The target is a DUF4351 domain-containing protein from a Deltaproteobacteria bacterium.

Target sequence: MSLNLKDWQPESEFLRALDARQEAAIEARGYERAFERAFERGFKLGLVQGVQLVVLQMLDQRFGPLPAKVAKRIDRATFAELNIWSARLLDAKTLAEVFQSASRAKSSAK

Starting antibody Fv: VH: QVQLVQSGAEVKKPGASVKVSCKASGYTLTNFSTHWVRQAPGQGLEYMGWINPNSGKTNYAQKFQGRVTMTRDTSISTVYMEVRRLRSDDTAVYYCATYLPNVRVWGQGTLVTVSS VL: DIVMTQSPSSLSASVGDRVTITCRASQNNDDLAHWYQHEPGKAPKLLIYADDDLAGGVTSRFSGSGSGTDFTLTISTLQPEDFATYYCLQHYGNGQTFGGGTKVDIK

Co-folded model of the target and the binder:
Amino acid sequence: MSLNLKDWQPESEFLRALDARQEAAIEARGYERAFERAFERGFKLGLVQGVQLVVLQMLDQRFGPLPAKVAKRIDRATFAELNIWSARLLDAKTLAEVFQSASRAKSSAK
Amino acid sequence: QVQLVQSGAEVKKPGASVKVSCKASGYTLTNFSTHWVRQAPGQGLEYMGWINPNSGKTNYAQKFQGRVTMTRDTSISTVYMEVRRLRSDDTAVYYCATYLPNVRVWGQGTLVTVSS
Amino acid sequence: DIVMTQSPSSLSASVGDRVTITCRASQNNDDLAHWYQHEPGKAPKLLIYADDDLAGGVTSRFSGSGSGTDFTLTISTLQPEDFATYYCLQHYGNGQTFGGGTKVDIK
């Protein structure tokens, strides 16, 4: 159910690649910096999109078709938000419980 | 490419049943629900319900509860929709669809004609 | 269940006209609407996802908006290929409900 992130180290791998390139050539410095920013941005985007897909699949599996607002919220979510919601999916009994802010949900009446 | 291919047109008598198939390719059937929608001649689109092909769980629109059954065979990436006790007003084109992220994929439609 | 009431039920317009189609939900579901284009003999085509997001491959002549119970689809400059019936769709409970449709005829 959760993503396997045990081997994911994008920042450290990115920084090692940057260091190696900076030792290569001064004339390519501008290109290398631009490439590394684009690579980092692309990698982070791909990770968010992957988690978005998994969260949408999990929501569909548990709750069926989603309201348009929920689907749009997932489409626009940050990685941090997706992490919170995916963790809540393990215990949520309703769709609303996935997205509610921190509260005394255990003590609340429905 | 993601594709849904439906079984061919059918002609039935009132009181009979019809079972329409919808075969998925280009995606994993069990990852997303499959929806069914119909359109009778001269009428608008009418939502019928959905099946979760992974669990087999279904939800039917109130108008169709008791007459519609949706099933699946995941080994051939296919869902089925059956309408029992057909009436002439069940004459329609029946569509299956899946709602992938930001993409809606529809089958080509299956004409079911119920003639007295 | 909710009822989605579209208006007008049909209209005729000239190429180049601005066309606006409305959809009203019978109760506030605190949700957004989708818009579909449908031509006889073809599968429905998603135009607008969640009020205002264009579906892939859809021209920017289409736009949508709405909130509460009132939703609109706008075609800014009607083209010959826009001859079709348009439907709004909203989630309700564990299912979905289409509006009654709006047939657009090109003069």

The starting design sits against two target helices and the loop between them. Its heavy chain meets target Leu53, Leu56, Gln57, Asp60 and Gln61 and reaches the loop at Gly64 and Pro65. The light chain covers the rest of that loop and brings acidic side chains to target Lys69, Lys72 and Arg76.

All structures and binding changes here come from computation, and none has been measured. Numbering runs sequentially along each chain. Each round is compared with the parent sequence, the best design so far.

## Round 1: Heavy 33, light 31

Heavy-chain Ser33 hydrogen-bonds to target Asp60, and light-chain Asp31 to the backbone of target Ala68 and Lys69. What happens on changing serine 33 to asparagine and aspartate 31 to tyrosine?

Prediction: A large loss, with no reliable placement on the target. Either larger side chain could disrupt these close hydrogen bonds.

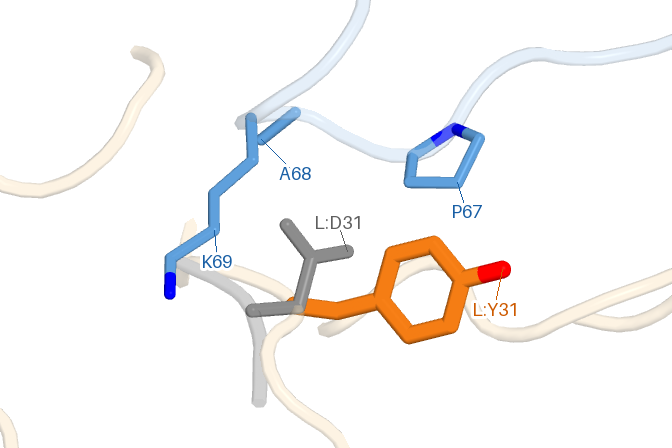
Light-chain aspartate 31 (gray) to tyrosine (orange), overlaid on the parent's pose beside target Pro67, Ala68 and Lys69 (blue). Only one of the repeated predictions is pictured each time, with dashes for its possible hydrogen bonds; only those that persist from model to model count as bonds in the text.

## Round 2: Heavy 32 and 52

Heavy-chain Phe32 rests against target Leu53 and Gln57, while heavy-chain Asn52 hydrogen-bonds to target Gln61. What about phenylalanine 32 to histidine with asparagine 52 to glutamine?

Prediction: Binding is much stronger in the model, and this becomes the parent sequence. His32 keeps only the Gln57 contact. Gln52 hydrogen-bonds to target Asp60 and lies against Gln61, while nearby hydrogen bonds rearrange. Glutamine's longer reach may help, though the two replacements are not separated here.

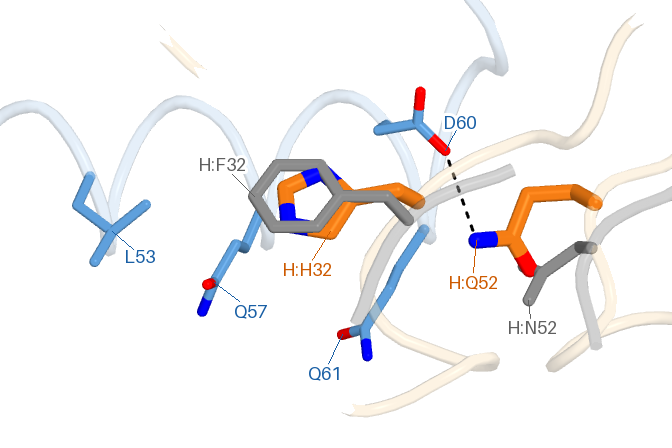
Heavy-chain phenylalanine 32 to histidine and asparagine 52 to glutamine, with target Leu53, Gln57, Asp60 and Gln61.

## Round 3: Heavy 50, light 53

Heavy-chain Trp50 covers target Gly64 and Pro65. Light-chain Asp53 forms salt bridges with target Lys72 and Arg76, close to the like-charged Asp75. How do tryptophan 50 to threonine and aspartate 53 to alanine fare?

Prediction: A far weaker binder is expected, and its position is uncertain. Losing the broad ring, the charge or both could explain it.

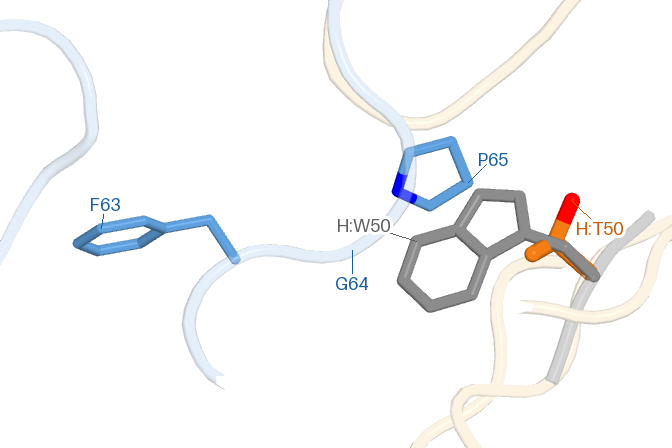
Heavy-chain tryptophan 50 to threonine, overlaid on the parent's pose near target Phe63, Gly64 and Pro65.

## Round 4: Heavy 33, light 32

Heavy-chain Ser33 now touches target Pro65 as well as Asp60, and light-chain Leu32 lies against target Ala68 and Lys69. What follows from serine 33 to threonine and leucine 32 to glycine?

Prediction: Binding is far weaker in the model, with no dependable structure. Threonine's extra methyl may crowd its site, while glycine removes a packing side chain.

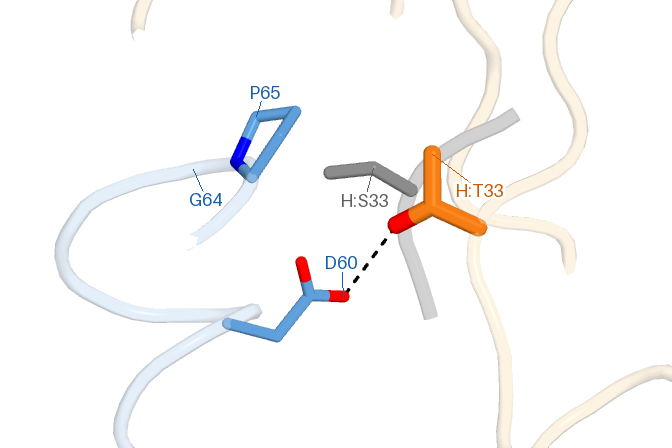
Heavy-chain serine 33 to threonine, with target Asp60, Gly64 and Pro65.

## Round 5: Light 31 and 53

Light-chain Asp31 hydrogen-bonds to the target backbone at Ala68 and Lys69, and light-chain Asp53 pairs with target Lys72 and Arg76. What do aspartate 31 to asparagine and aspartate 53 to glutamate do?

Prediction: A large loss, leaving the binding mode unresolved. Asp31 sits at the start of a target helix, where exposed backbone NH groups tend to favor a negative charge. Neutralizing it may be costly, but the longer Glu53 could also be responsible.

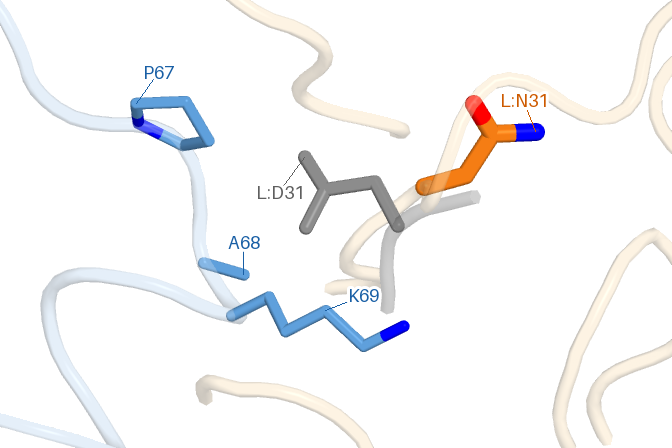
Light-chain aspartate 31 to asparagine, overlaid on the parent's pose beside target Pro67, Ala68 and Lys69.

## Round 6: Heavy 54

Heavy-chain Asn54 has only grazed target Gln61 since round 2. What does asparagine 54 to lysine do?

Prediction: The variant is expected to be a stronger binder and becomes the parent sequence. Lys54 lies against Gln61, so its long side chain probably supplies contact that asparagine no longer made.

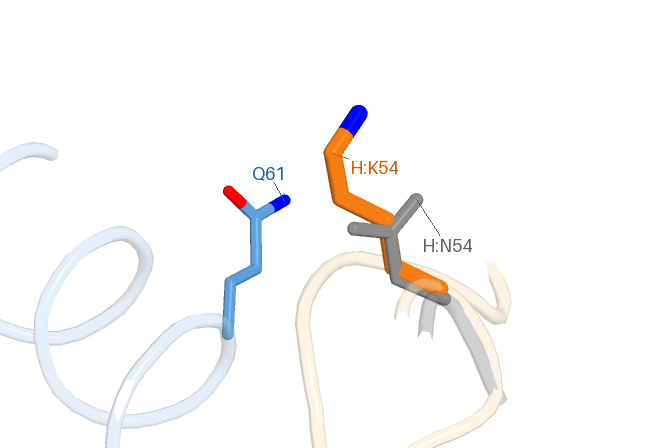
Heavy-chain asparagine 54 to lysine, with target Gln61.

## Round 7: Heavy 52, light 32

Heavy-chain Gln52 hydrogen-bonds to target Asp60, and light-chain Leu32 contacts target Ala68 and Lys69. How does the design respond to glutamine 52 to lysine and leucine 32 to glutamate?

Prediction: A large loss, and no trustworthy pose emerges. Each new charge has an opposite charge nearby on the target, but that may not repay the cost of shielding it from water.

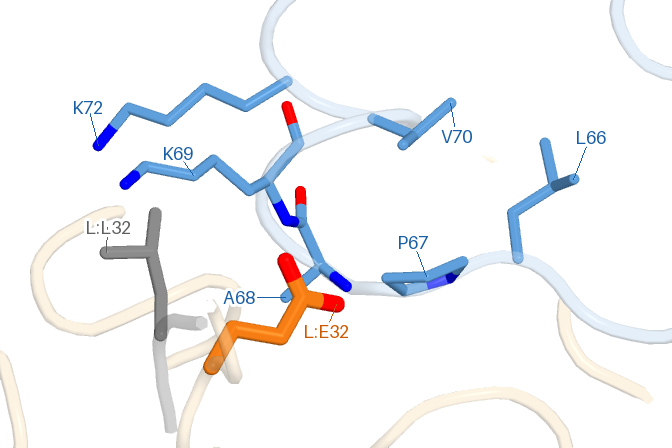
Light-chain leucine 32 to glutamate, overlaid on the parent's pose near target Ala68, Lys69 and Lys72.

## Round 8: Heavy 32 and 55, light 32

Heavy-chain His32 touches target Gln57, heavy-chain Ser55 skims target Gln61, and light-chain Leu32 meets target Ala68 and Lys69. What comes of histidine 32 to phenylalanine, serine 55 to histidine and leucine 32 to tyrosine?

Prediction: A gain, and all three carry forward into the parent sequence. The restored Phe32 contacts target Leu53, Leu56, Gln57 and Asp60. Tyr32 extends its packing to target Lys72, while His55 stays marginal. Broader aromatic coverage is a plausible reason, though no replacement is isolated.

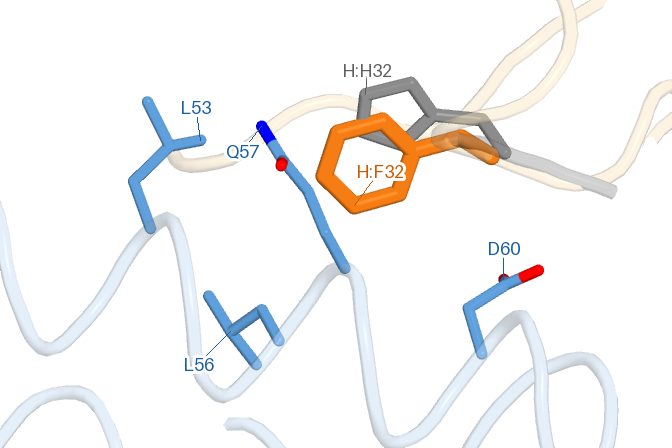
Heavy-chain histidine 32 to phenylalanine, with target Leu53, Leu56, Gln57 and Asp60.

## Round 9: Heavy 101

Heavy-chain Pro101 sits against target Leu53 and Leu56. What is the effect of proline 101 to arginine?

Prediction: Binding is essentially unchanged in the model, so the parent sequence stays. Arg101 keeps Leu56, hydrogen-bonds to target Gln52 and forms a salt bridge with target Asp75. These additions may merely offset the lost Leu53 contact and the cost of ordering a flexible side chain.

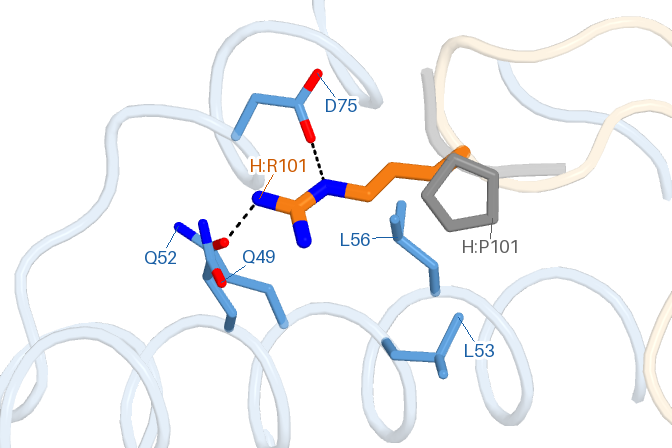
Heavy-chain proline 101 to arginine, with target Gln52, Leu53, Leu56 and Asp75.

## Round 10: Heavy 32, light 52 and 53

Heavy-chain Phe32 spans the target helix from Leu53 to Asp60. Light-chain Asp52 pairs with target Lys72, and light-chain Asp53 with Lys72 and Arg76. What about phenylalanine 32 to valine, aspartate 52 to serine and aspartate 53 to glutamate?

Prediction: This is expected to be a much weaker binder. Val32 hardly reaches the target, Ser52 gives up the salt bridge, and light-chain Ala50 loses hold of Lys72. Glu53 keeps both salt bridges, so the two smaller residues are the likelier causes.

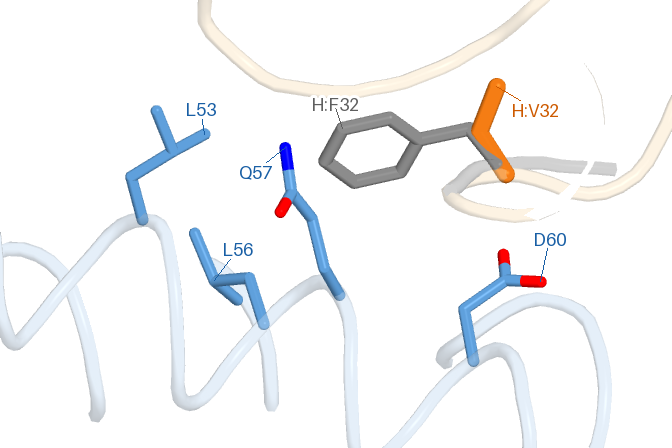
Heavy-chain phenylalanine 32 to valine, with target Leu53, Leu56, Gln57 and Asp60.

## Round 11: Heavy 52, light 31

Heavy-chain Gln52 engages target Asp60 and Gln61, and light-chain Asp31 sits against target Pro67, Ala68 and Lys69. How do glutamine 52 to asparagine and aspartate 31 to glutamate compare?

Prediction: A loss. Glu31 preserves aspartate's contacts, though light-chain His91 slips off target Pro65. Asn52 still hydrogen-bonds to Asp60 but no longer lies against Gln61, which may be the cost.

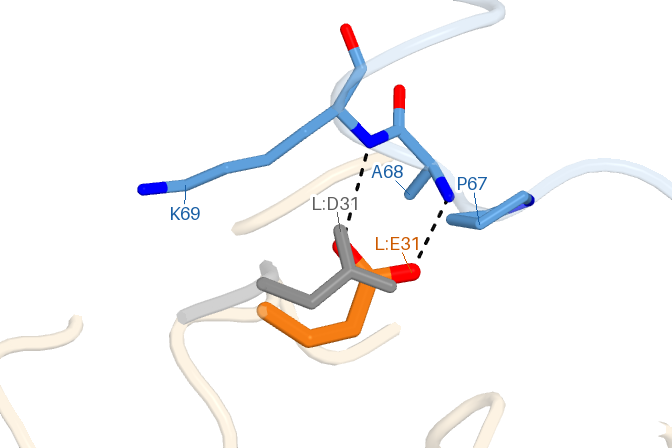
Light-chain aspartate 31 to glutamate, with target Pro67, Ala68 and Lys69.

## Round 12: Heavy 52 and 101

Heavy-chain Gln52 contacts target Asp60 and Gln61, and heavy-chain Pro101 contacts target Leu53 and Leu56. What if glutamine 52 to asparagine accompanies proline 101 to arginine?

Prediction: Binding is weaker in the model. Arg101 repeats its round 9 contacts, while Asn52 bonds only to the backbone of Asp60 and Gln61. Since arginine alone was neutral, the shorter side chain at 52 is the probable cause.

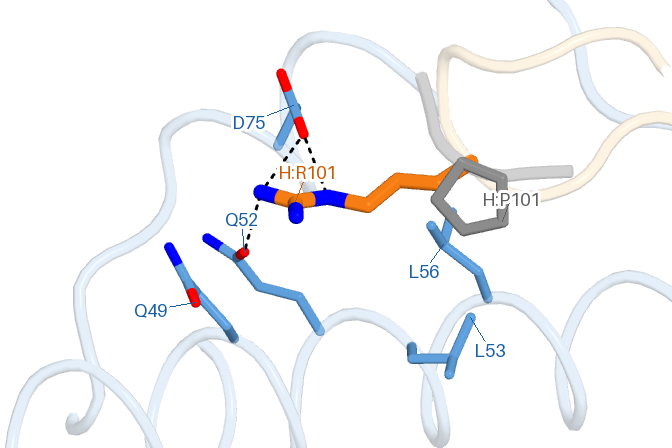
Heavy-chain proline 101 to arginine, with target Gln52, Leu56 and Asp75.

## Round 13: Heavy 101, light 31

Heavy-chain Pro101 touches the two target leucines, and light-chain Asp31 binds the backbone of target Ala68 and Lys69. What results from proline 101 to arginine with aspartate 31 to glutamate?

Prediction: No appreciable change, and the parent sequence is kept. Arg101 also reaches the backbone of target Gln49, and Glu31 retains the backbone hydrogen bonds. Either acid seems to suit light-chain 31, which again points to Asn52 for the loss in round 11.

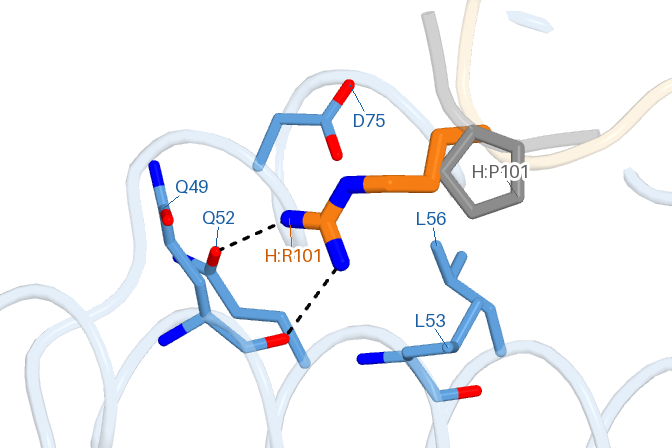
Heavy-chain proline 101 to arginine, with target Gln49, Gln52, Leu56 and Asp75.

## Round 14: Heavy 29 and 101

Heavy-chain Leu29 makes no lasting target contact, while heavy-chain Pro101 meets target Leu53 and Leu56. How do leucine 29 to isoleucine and proline 101 to arginine fare?

Prediction: A comparable binder is expected, so neither is adopted. Ile29 also stays off the target. Arg101 contacts target Gln49, Gln52, Leu56 and Asp75, and light-chain Tyr49 gains a hydrogen bond to Asp75. The extra contacts bring no evident benefit.

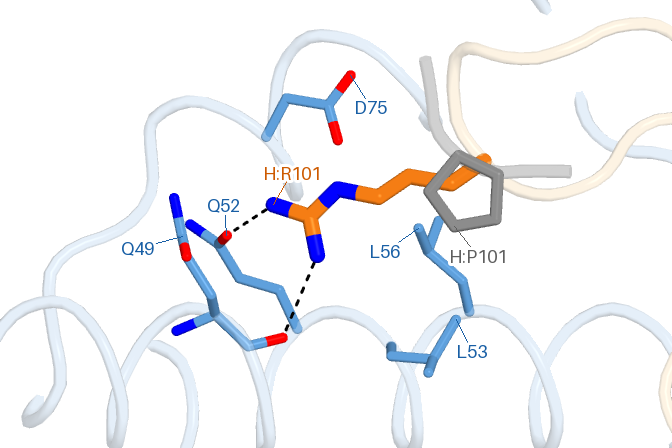
Heavy-chain proline 101 to arginine, with target Gln49, Gln52, Leu56 and Asp75.

## Round 15: Heavy 33, light 34 and 50

Heavy-chain Ser33 contacts target Asp60 and Pro65, light-chain His34 touches target Ala68, and light-chain Ala50 meets target Lys72. What follows from serine 33 to tryptophan, histidine 34 to phenylalanine and alanine 50 to leucine?

Prediction: A large loss, with no convincing arrangement of the complex. Added bulk probably crowds the interface, and tryptophan removes the hydroxyl that bonded to Asp60, but the blame cannot be apportioned.

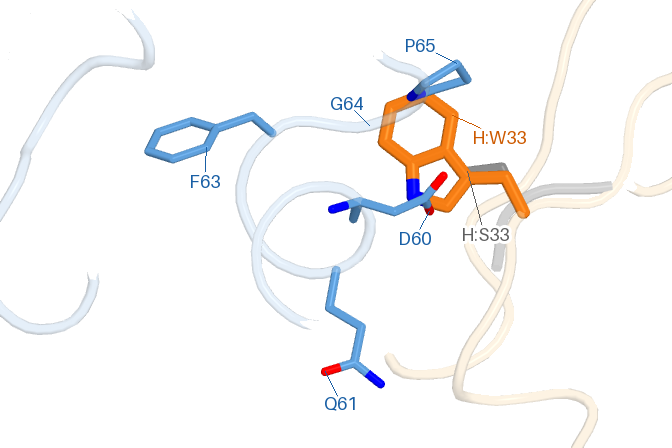
Heavy-chain serine 33 to tryptophan, overlaid on the parent's pose near target Asp60, Gly64 and Pro65.

## Round 16: Heavy 101

Heavy-chain Pro101 rests on target Leu53 and Leu56. What does proline 101 to glycine do?

Prediction: Binding holds about level in the model, and the parent sequence stands. Gly101 only brushes Leu56. With glycine, proline and arginine all similar, this side chain appears to contribute little.

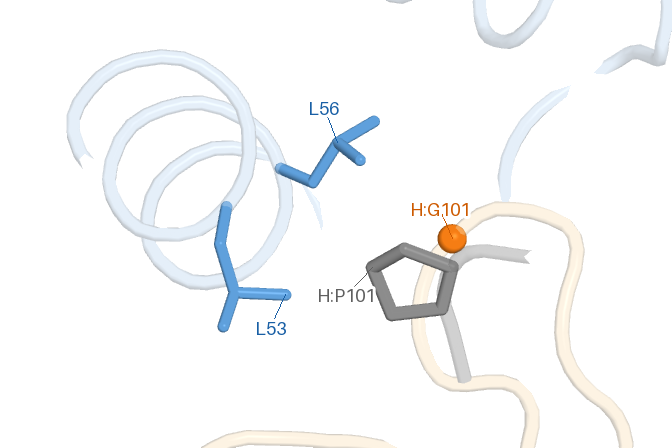
Heavy-chain proline 101 to glycine, with target Leu53 and Leu56.

## What this target wants

The best design comes from round 8. It differs from the start by heavy-chain Gln52, Lys54 and His55 and light-chain Tyr32. Its predicted binding is much stronger, and its interface is modelled with moderate confidence.

Final sequence: VH: QVQLVQSGAEVKKPGASVKVSCKASGYTLTNFSTHWVRQAPGQGLEYMGWIQPKHGKTNYAQKFQGRVTMTRDTSISTVYMEVRRLRSDDTAVYYCATYLPNVRVWGQGTLVTVSS VL: DIVMTQSPSSLSASVGDRVTITCRASQNNDDYAHWYQHEPGKAPKLLIYADDDLAGGVTSRFSGSGSGTDFTLTISTLQPEDFATYYCLQHYGNGQTFGGGTKVDIK

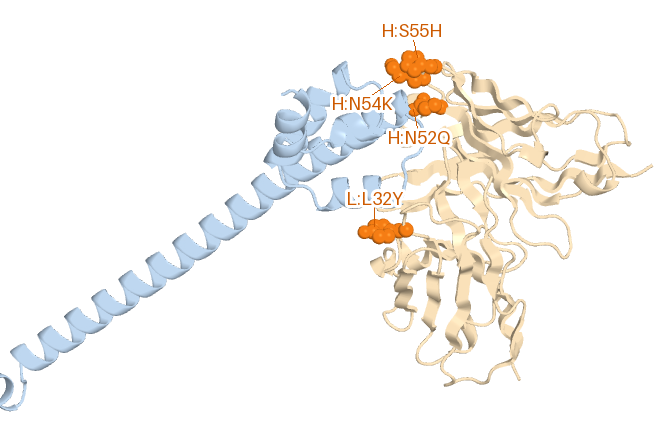
The final complex, with the target pale blue, the binder pale orange and side chains that differ from the start as orange spheres.

On the heavy chain, the predictions favor an aromatic ring at 32 against the target helix, a small serine at 33 for target Asp60, and Trp50 over the Gly64 and Pro65 loop. Around target Asp60 and Gln61 they favor reach, with glutamine at 52 and lysine at 54. Position 101 tolerates very different side chains.

On the light chain, they favor an acid at 31 facing the backbone of target Ala68 and Lys69, a sizeable uncharged residue such as tyrosine at 32, and aspartates at 52 and 53 for target Lys72 and Arg76.

They argue against enlarging heavy-chain 33, shrinking the aromatic residues, removing those acids, or adding charge at heavy-chain 52 and light-chain 32. These warnings come from combined replacements, so each is less certain on its own.